# Editing a minibinder against an FCD domain-containing protein

The target is an FCD domain-containing protein from Pseudomonadota.

Target sequence: MTSPPAASPANEPPSLVDVLEEEIVLGYLLPRERLVEEEVAVRFGVKRHVARDAILRLERMGLVDRTPNKGAVVRMLTAREVEQIYAVREVLETLAAAQIPLPAAPALVERLAAVQARYATAVDAGDPRAAFRANIAFHDVLFGSCGNPHLAEAIRLFVQKVHGVRSNTAADPAHLARSRAEHEAMITALRDGDRARLVQLCRDHLVPSLTAYVAGLKRRGLA

Starting binder sequence: MSFEEEYKKKRKRLREEFDDLSEEEIEKRLKQIFKYRFSYILSYNKKVNKKYLKKEEEFLKELDK

Predicted structure:
């Protein structure tokens, strides 16, 4: 489902699709794990057709592969697929960074600082779910400020394709601390009007999750 | 499948997927997974949640001993 930006968790219960997507991102549902309609229905206390519809939506989002009469499995991206998607992400995200008006308006800096404060709190609490949601919100605010809503939408689409890749790093304290520092550096670059630094930070920000995923595939003989 | 069986099965999958993590790190992720699923059940189905709450809390306490 192409949901709007994540609603405040305090005000609305997450949809079944949102929960399953989050489990994939957090590595609670692992690549090649099966999603059986009946098991999902029982686990979530919903009718089977509701579970089926959620799995169909996950398939349309590219997060699971369905096989007729066998159900669905969490998609495992090959090293080549991940590298190709990340190459597209690099172009889109650095283009957006190049287009953000600089120096950034104080209101934009304040919005990013507020989201970053939520990210920092989640990291300090060891709460990878809250950290994931704050990270998504940070990047949505950042790239949403580029002045081109079509570019922002394309970025969201390609990030969605690789949500499962993040599972290698999503709960890793060292990675979360690194991302926290990178977000702070981006805010500083925005405030200072430092275009070259902002673009480089956005480019470098992609590398850790890609590297961890590909390395993991190679260690398991799957690359 | 019992919670213990699910826990053992998920541990095996985590070791396979994250072969560079220590046993301590694997156990932390396991507890996060089951705590998350417990939290979700509470949010969506209070009748089922009461039963799962007690069983999962007991299971997690056994793991912390």
């Amino acid at each position: 489902m192409t949901s709007p930006p994540a609603a405040s968790p305090a005000n609305e219960p997450p949809s079944l699709v949102d929960v399953l997507e989050e489990e994939i991102v957090l590595g609670y549902l692992l690549p090649r794990e099966r999603l059986v309609e009946e098991e999902v229905a029982v686990r979530f206390g919903v009718k089977r057709h509701v579970a089926r519809d959620a799995i169909l939506r996950l398939e349309r989002m590219g997060l699971v592969d369905r096989t007729p009469n066998k159900g669905a499995v969490v998609r495992m991206l090959t090293a080549r697929e991940v590298e190709q998607i990340y190459a597209v992400r690099e172009v889109l995200e650095t283009l957006a960074a190049a287009q953000i008006p600089l120096p950034a308006a104080p209101a934009l800096v304040e919005r990013l600082a507020a989201v970053q404060a939520r990210y920092a709190t989640a990291v300090d609490a060891g709460d990878p779910r809250a950290a994931f949601r704050a990270n998504i919100a940070f990047h949505d605010v950042l790239f949403g400020s580029c002045g081109n809503p079509h570019l922002a939408e394309a970025i969201r689409l390609f990030v969605q394709k690789v949500h499962g890749v993040r599972s290698n790093t999503a709960a890793d304290p060292a990675h979360l601390a690194r991302s926290r520092a990178e977000h702070e550096a981006m805010i500083t670059a925005l405030r200072d009007g430092d275009r070259a630094r902002l673009v480089q930070l956005c480019r470098d920000h992609l590398v850790p999750s890609l590297t961890a995923y590909v390395a993991g595939l190679k260690r398991r003989g799957l690359a | 499948m019992s919670f213990e069986e699910e826990y053992k099965k998920k541990r095996k999958r985590l070791r396979e997927e994250f072969d560079d993590l220590s046993e301590e790190e694997i156990e932390k992720r396991l507890k996060q997974i089951f705590k998350y699923r417990f939290s979700y059940i509470l949010s969506y189905n209070k009748k089922v949640n009461k039963k799962y709450l007690k069983k999962e809390e007991e299971f997690l306490k056994e793991l912390d001993k």

All structures and binding effects described here are predicted by computation, and none has been measured.

## Design 1: Tyr40 to Met, Ser43 to Lys

With the starting binder as the parent, what do these edits in its second helix do?

Result: The modelled interface improves. Met40 rests against the target's Val19, as the tyrosine did. Ser43 had no lasting partner, while Lys43 lies near the target's Arg129, a pairing of like charges that hardly explains the gain. The benefit may be indirect, since the binder's Gln32 and Asn45 now reach the target's Pro128 and Gly45, respectively. This design becomes the parent.

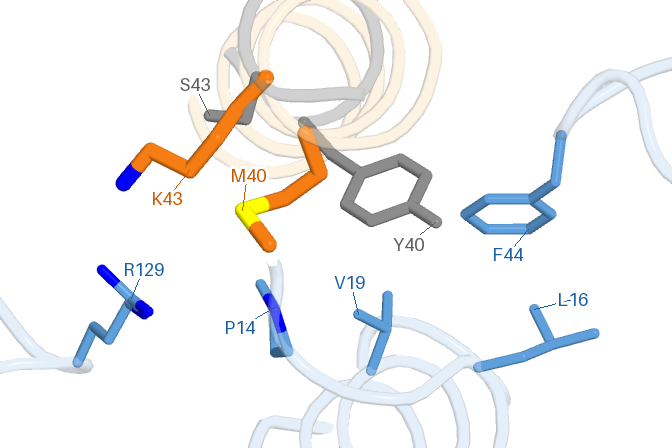
Tyr40 to Met and Ser43 to Lys, with old side chains in gray, new ones in orange, and target residues including Val19 and Arg129 in blue. Each close-up shows one of several predicted models, with close polar atoms joined by dashes; some don't hold up in repeat predictions, and the text doesn't count them.

## Design 2: Glu17 to Leu, Phe18 to Tyr, Arg37 to Phe

What happens when two charged helix residues turn hydrophobic and a loop ring gains a hydroxyl?

Result: Together, the edits improve the modelled interface. Leu17 still meets the target's Leu30 and Pro31, and trades a salt bridge with target Arg220 for a backbone hydrogen bond. Tyr18 gives up the phenylalanine's contacts with target Leu30, Ser167 and Asn168. Arg37 sat against the target's Arg43, positive beside positive, whereas Phe37 lies against both Arg43 and Tyr28. Relief of that repulsion plausibly helps, though no edit is tested alone. All three carry forward.

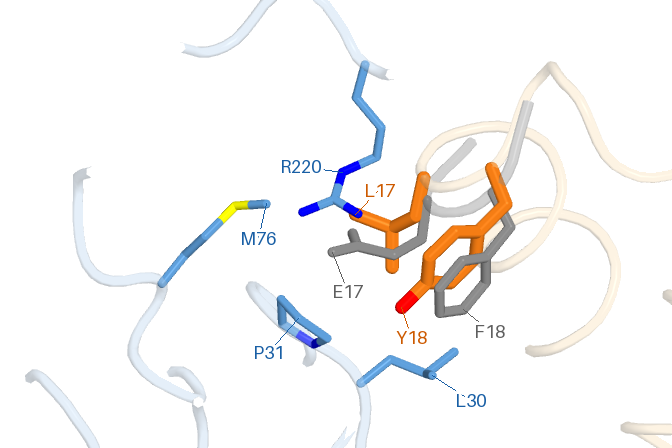
Glu17 to Leu and Phe18 to Tyr near target Leu30, Pro31 and Arg220, with the old binder laid onto the new pose.

## Design 3: Lys10 to Leu, Ile33 to Asn

How does the binder fare with a charge removed from its first helix and an amide added to its second?

Result: The modelled interface deteriorates sharply. Lys10 made a salt bridge with the target's Glu33 and a hydrogen bond to the backbone of its Tyr28. Leucine touches Tyr28 but can make neither bond. Asn33 loses the isoleucine's packing against that same tyrosine. The pose shifts, and binder Tyr36 loses its hydrogen bond to target Glu23. Either edit could be responsible, and the parent stays.

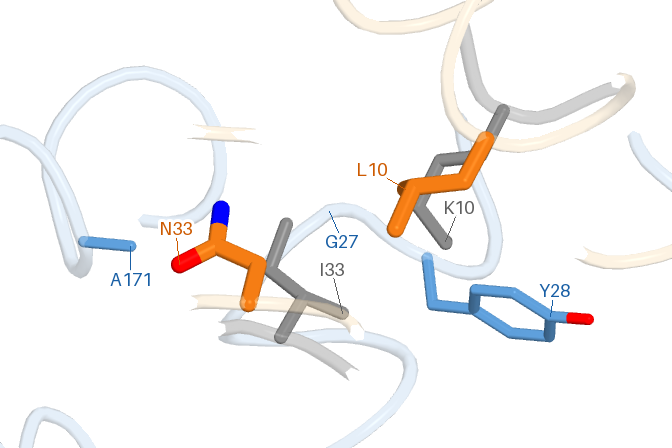
Lys10 to Leu and Ile33 to Asn near target Gly27, Tyr28 and Ala171, with the old binder overlaid on the new pose.

## Design 4: Leu17 to Tyr, Phe37 to Arg

What follows from a ring at binder position 17 and the original arginine at 37?

Result: This pair makes the modelled interface deteriorate. Tyr17 keeps contact with the target's Leu30 and Pro31 and adds a hydrogen bond to its Asn168. Arg37 no longer lies against target Tyr28 and again brings positive charge beside Arg43. That repulsion is a likely cost, although the tyrosine and a shift in pose may also matter. Neither edit is kept.

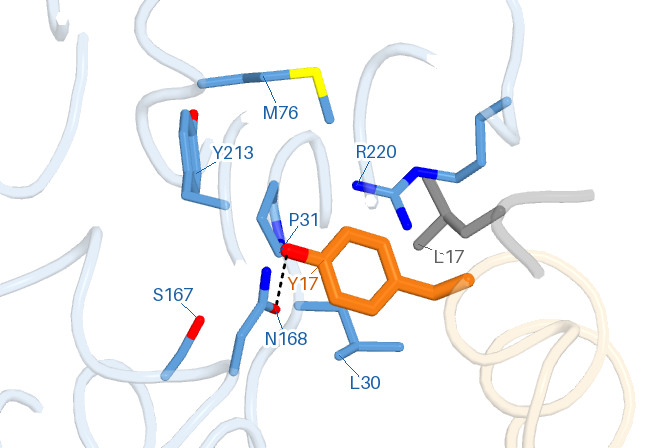
Leu17 to Tyr among target residues including Leu30, Pro31, Asn168 and Arg220.

## Design 5: Arg13 to Leu, Tyr36 to His

What is the effect of a smaller side chain in each of the first two helices?

Result: The modelled interface improves. Arg13 touched the target's Leu30 and Arg32 and hydrogen-bonded to the backbone of Pro31. Leu13 sits against target Leu30 and Glu33 instead. His36 preserves what the tyrosine did, bonding to target Glu23 and contacting Tyr28. Removing a positive charge beside Arg32 may help, but the two effects cannot be separated. This is the new parent.

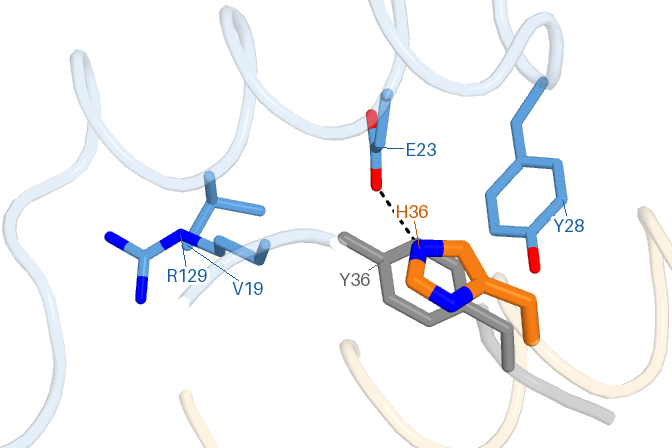
Tyr36 to His beside target Val19, Glu23, Tyr28 and Arg129.

## Design 6: Phe37 to Met, Tyr44 to His

What comes of replacing two large rings along the second helix?

Result: Here the modelled interface deteriorates. Met37 holds on to the target's Arg43 but loses Tyr28. His44 retains the tyrosine's contacts with target Val19 and Phe44 and adds Pro14. The missing Tyr28 contact is a reasonable suspect. The parent is unchanged.

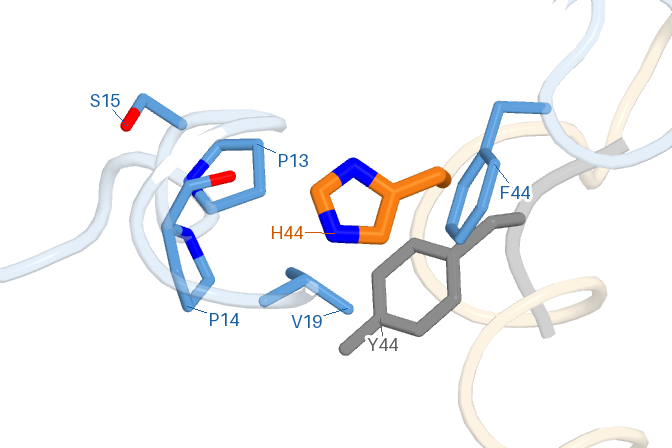
Tyr44 to His near target Pro14, Val19 and Phe44.

## Design 7: Lys43 to Asn, Tyr44 to Ile

How do neighbouring edits at the end of the second helix play out?

Result: The modelled interface deteriorates greatly. Lys43 only grazed the target's Pro14, and Asn43 finds no consistent partner. Ile44 meets target Val19 and Phe44, just as the tyrosine did. Next door, binder Asn45 loses its hydrogen bond to the backbone of target Val42, but these modest changes do not fully explain so large a decline. Both edits are dropped.

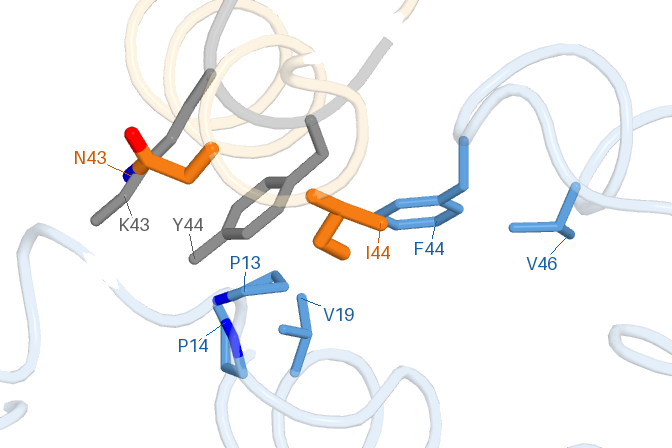
Tyr44 to Ile and Lys43 to Asn near target Pro14, Val19 and Phe44.

## Design 8: Asp19 to Ser, Glu56 to Asn

What happens when a loop and the third helix each shed a negative charge?

Result: An improvement in the modelled interface follows. Binder residue 19 only brushes the target's Arg220 in either form, and residue 56 has no stable contact before or after. Elsewhere, binder Leu13 gains contact with target Arg32, and binder Asp20 with target Arg220. The edited residues' own contacts offer no explanation, so the effect may be indirect. Both edits join the parent.

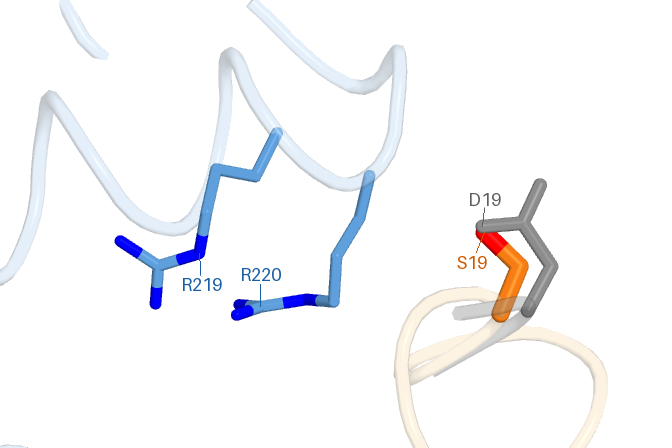
Asp19 to Ser beside target Arg219 and Arg220.

## Design 9: Glu6 to Gln, Glu16 to Asp

What do two conservative edits in the first helix bring?

Result: The modelled interface stays about the same. Gln6 touches the target's Glu39 without the like-charge pairing that glutamate had. The shorter Asp16 loses the salt bridge to target Arg32. The effects may cancel, or both may be minor. The parent is retained.

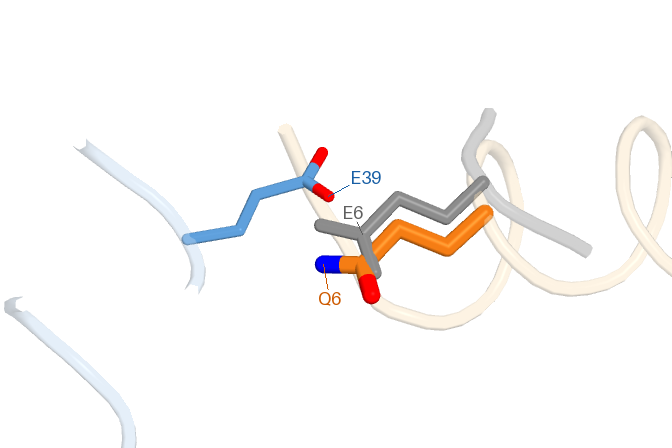
Glu6 to Gln beside target Glu39.

## Design 10: Glu16 to His, Ile33 to Val

How does the interface respond to histidine at binder position 16 and one less carbon at 33?

Result: The modelled interface deteriorates steeply. His16 loses the salt bridge with the target's Arg32, and Val33 only skims target Tyr28, against which isoleucine sat snugly. Design 9 loses the same bridge with little net effect, which suggests that the shortened residue 33 matters more. Neither edit carries forward.

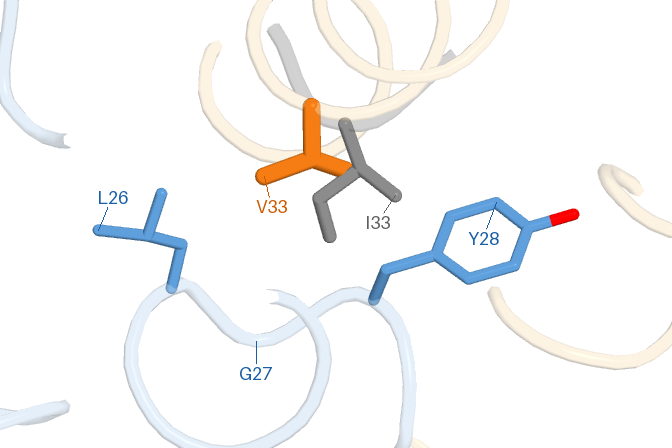
Ile33 to Val near target Leu26, Gly27 and Tyr28, with the old binder laid onto the new pose.

## Design 11: His36 to Met, Ile41 to Tyr

What changes when the second helix takes on a methionine and a tyrosine?

Result: There is a large deterioration in the modelled interface. Methionine cannot supply the histidine's hydrogen bond to the target's Glu23, and it leaves Glu23 and Tyr28 for target Leu26 and Pro128. Tyr41 contacts target Arg43 as isoleucine did, while binder Asn45 loses its hold on target Val42 and Gly45. The lost hydrogen bonds probably contribute. The parent stands.

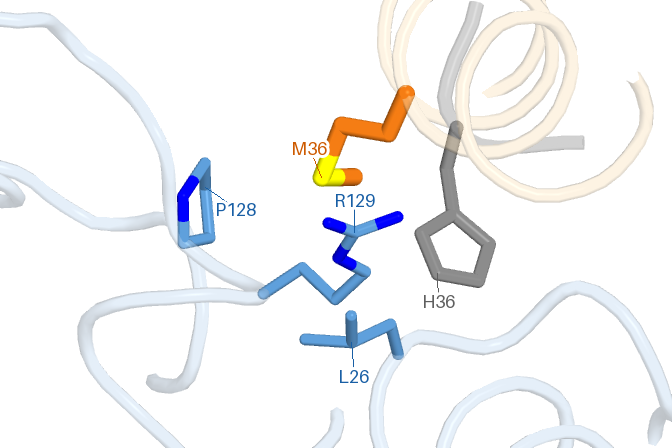
His36 to Met near target Leu26, Pro128 and Arg129, with the old binder overlaid on the new pose.

## Design 12: Phe37 to Leu, Met40 to Pro, Asn45 to Val

What do three edits across the second helix and the following loop produce?

Result: The modelled interface deteriorates severely. Leu37 keeps the target's Arg43 but misses Tyr28. Pro40 abandons the methionine's contacts with target Arg43 and Phe44, and proline tends to disrupt helices. Val45 touches Phe44 but lacks the asparagine's hydrogen bond to the backbone of target Val42. Binder His36 also loses its bond to target Glu23. Any of these could contribute, and all three edits are discarded.

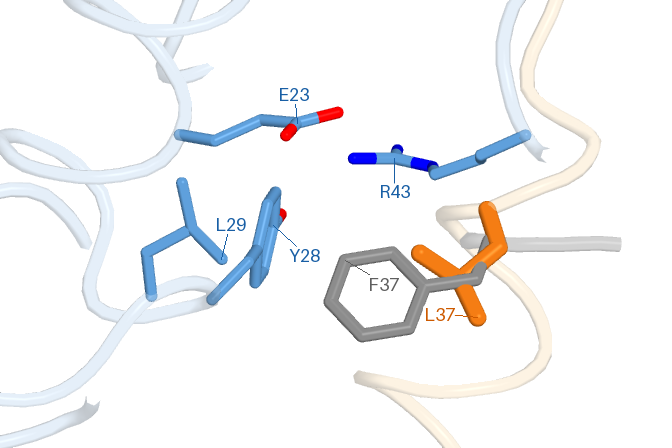
Phe37 to Leu among target Glu23, Tyr28, Leu29 and Arg43.

## Design 13: Leu17 to Phe, Ile33 to Met

What if two branched hydrophobic side chains give way to a ring and a flexible chain?

Result: With these edits the modelled interface deteriorates. Phe17 keeps the target's Pro31 and the backbone bond to Arg220, and gains Leu30 while losing Met76. The binder's Lys10 and Leu13 both lose Leu30, perhaps crowded out by the ring. Met33 still meets target Tyr28, though it may fit less closely. The parent remains.

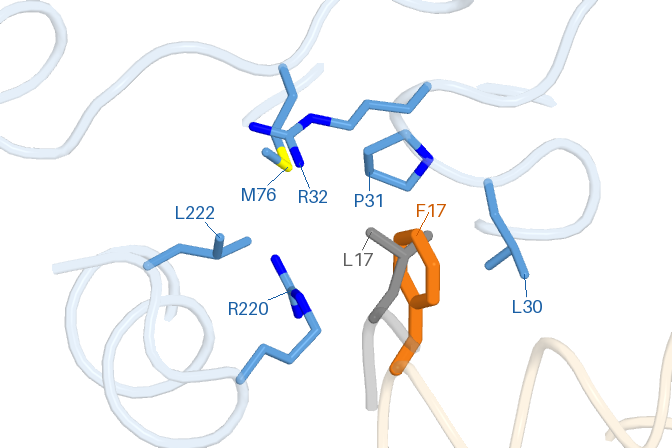
Leu17 to Phe near target Leu30, Pro31, Met76 and Arg220.

## Design 14: Phe37 to Met, Tyr44 to His

How do the edits of design 6 behave in a parent that carries Ser19 and Asn56?

Result: The modelled interface is essentially unchanged. This time Met37 reaches both the target's Tyr28 and Arg43, as phenylalanine does, and His44 keeps the contact with target Phe44. The contrast with design 6 supports the inference that reaching Tyr28 matters more than having a ring at position 37. The edits are not adopted.

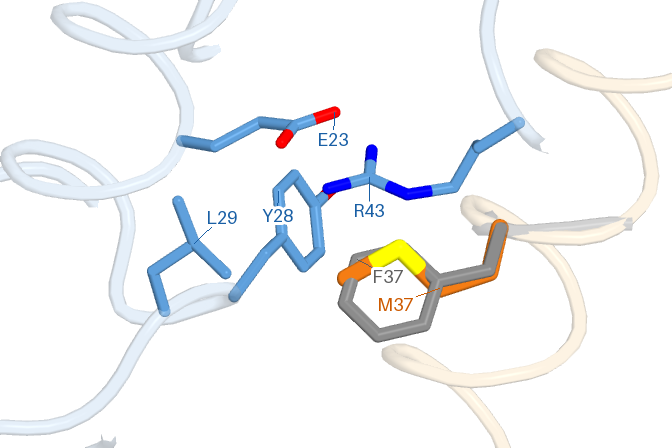
Phe37 to Met among target Glu23, Tyr28, Leu29 and Arg43.

## Design 15: Glu16 to Arg, Ile41 to Phe

What results from a charge reversal in the first helix and a new ring in the second?

Result: The modelled interface deteriorates. Arg16 cannot form the glutamate's salt bridge with the target's Arg32 and finds no other partner. Phe41 stays against target Arg43, but binder Asn45 loses target Val42 and Gly45. The same loss accompanies Tyr41 in design 11, so a ring here may disturb the nearby loop. The parent is kept.

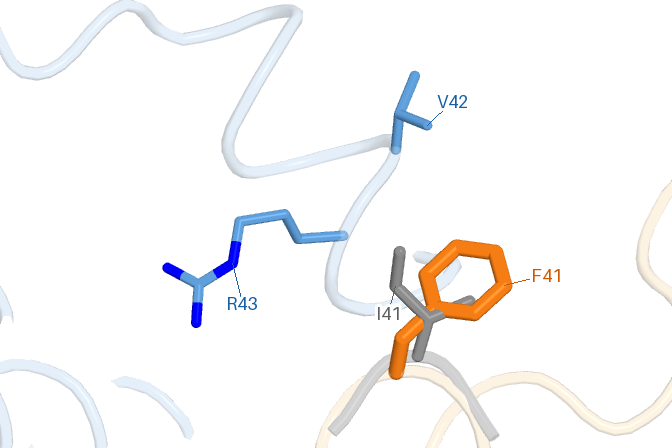
Ile41 to Phe beside target Val42 and Arg43.

## Design 16: Asp20 to Trp, Gln32 to Tyr

What happens when polar residues in a loop and the second helix become aromatic?

Result: The modelled interface deteriorates by a wide margin. Trp20 lies against the target's Arg219 and Arg220 but forfeits the aspartate's salt bridge to Arg219, and binder Tyr18 loses Arg220. Tyr32 settles against target Tyr28, which glutamine scarcely reached. The lost charge pairing may outweigh the added packing, though neither edit is isolated. Both are rejected.

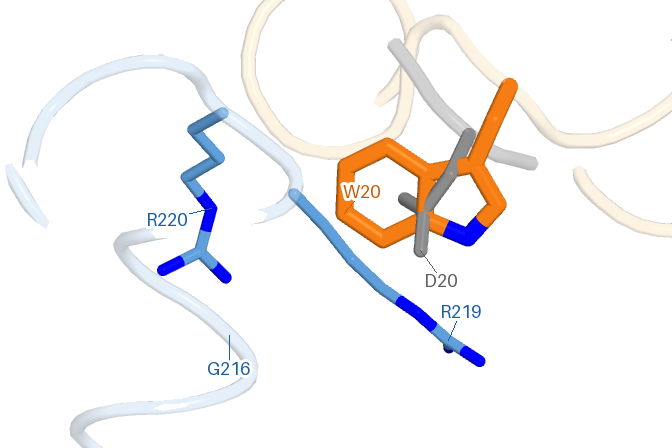
Asp20 to Trp beside target Gly216, Arg219 and Arg220.

## The final design

The best binder is design 8, whose modelled interface is greatly improved over the start and is predicted with confidence. It carries Arg13 to Leu, Glu17 to Leu, Phe18 to Tyr, Asp19 to Ser, Tyr36 to His, Arg37 to Phe, Tyr40 to Met, Ser43 to Lys and Glu56 to Asn.

Final sequence: MSFEEEYKKKRKLLRELYSDLSEEEIEKRLKQIFKHFFSMILKYNKKVNKKYLKKNEEFLKELDK

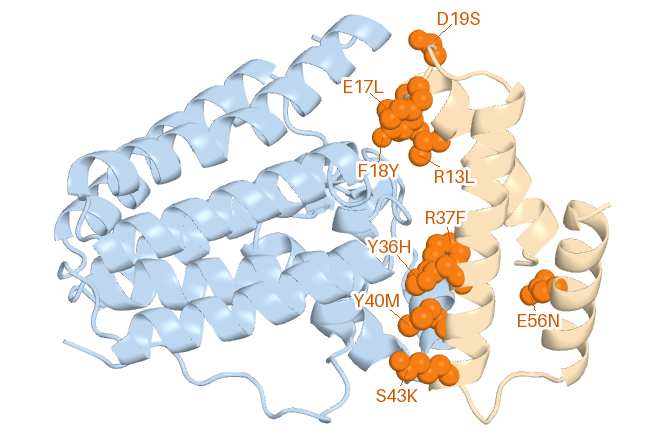
The final complex, with the target in pale blue, the binder in pale orange and side chains that differ from the start as orange spheres.

## What this target wants from a binder

Because every design combines edits, preferences at single positions are inferences. The predictions favor hydrophobic side chains of the right size around the target's Tyr28, Leu30 and Pro31: leucines at binder positions 13, 14 and 17, isoleucine at 33, and at 37 an uncharged residue such as phenylalanine that spans target Tyr28 and Arg43. The binder's Met40, Ile41 and Tyr44 extend this surface over target Arg43 and Phe44.

Around that core, the predictions favor matched polar partners. Binder Lys10 pairs with target Glu33 and the Tyr28 backbone, Asp20 with target Arg219, His36 with target Glu23, and Asn45 with the backbone of target Val42.

They disfavor designs that break those bonds, put arginine at binder position 37, shorten residue 33, place rings at 17 or 41, or introduce proline at 40.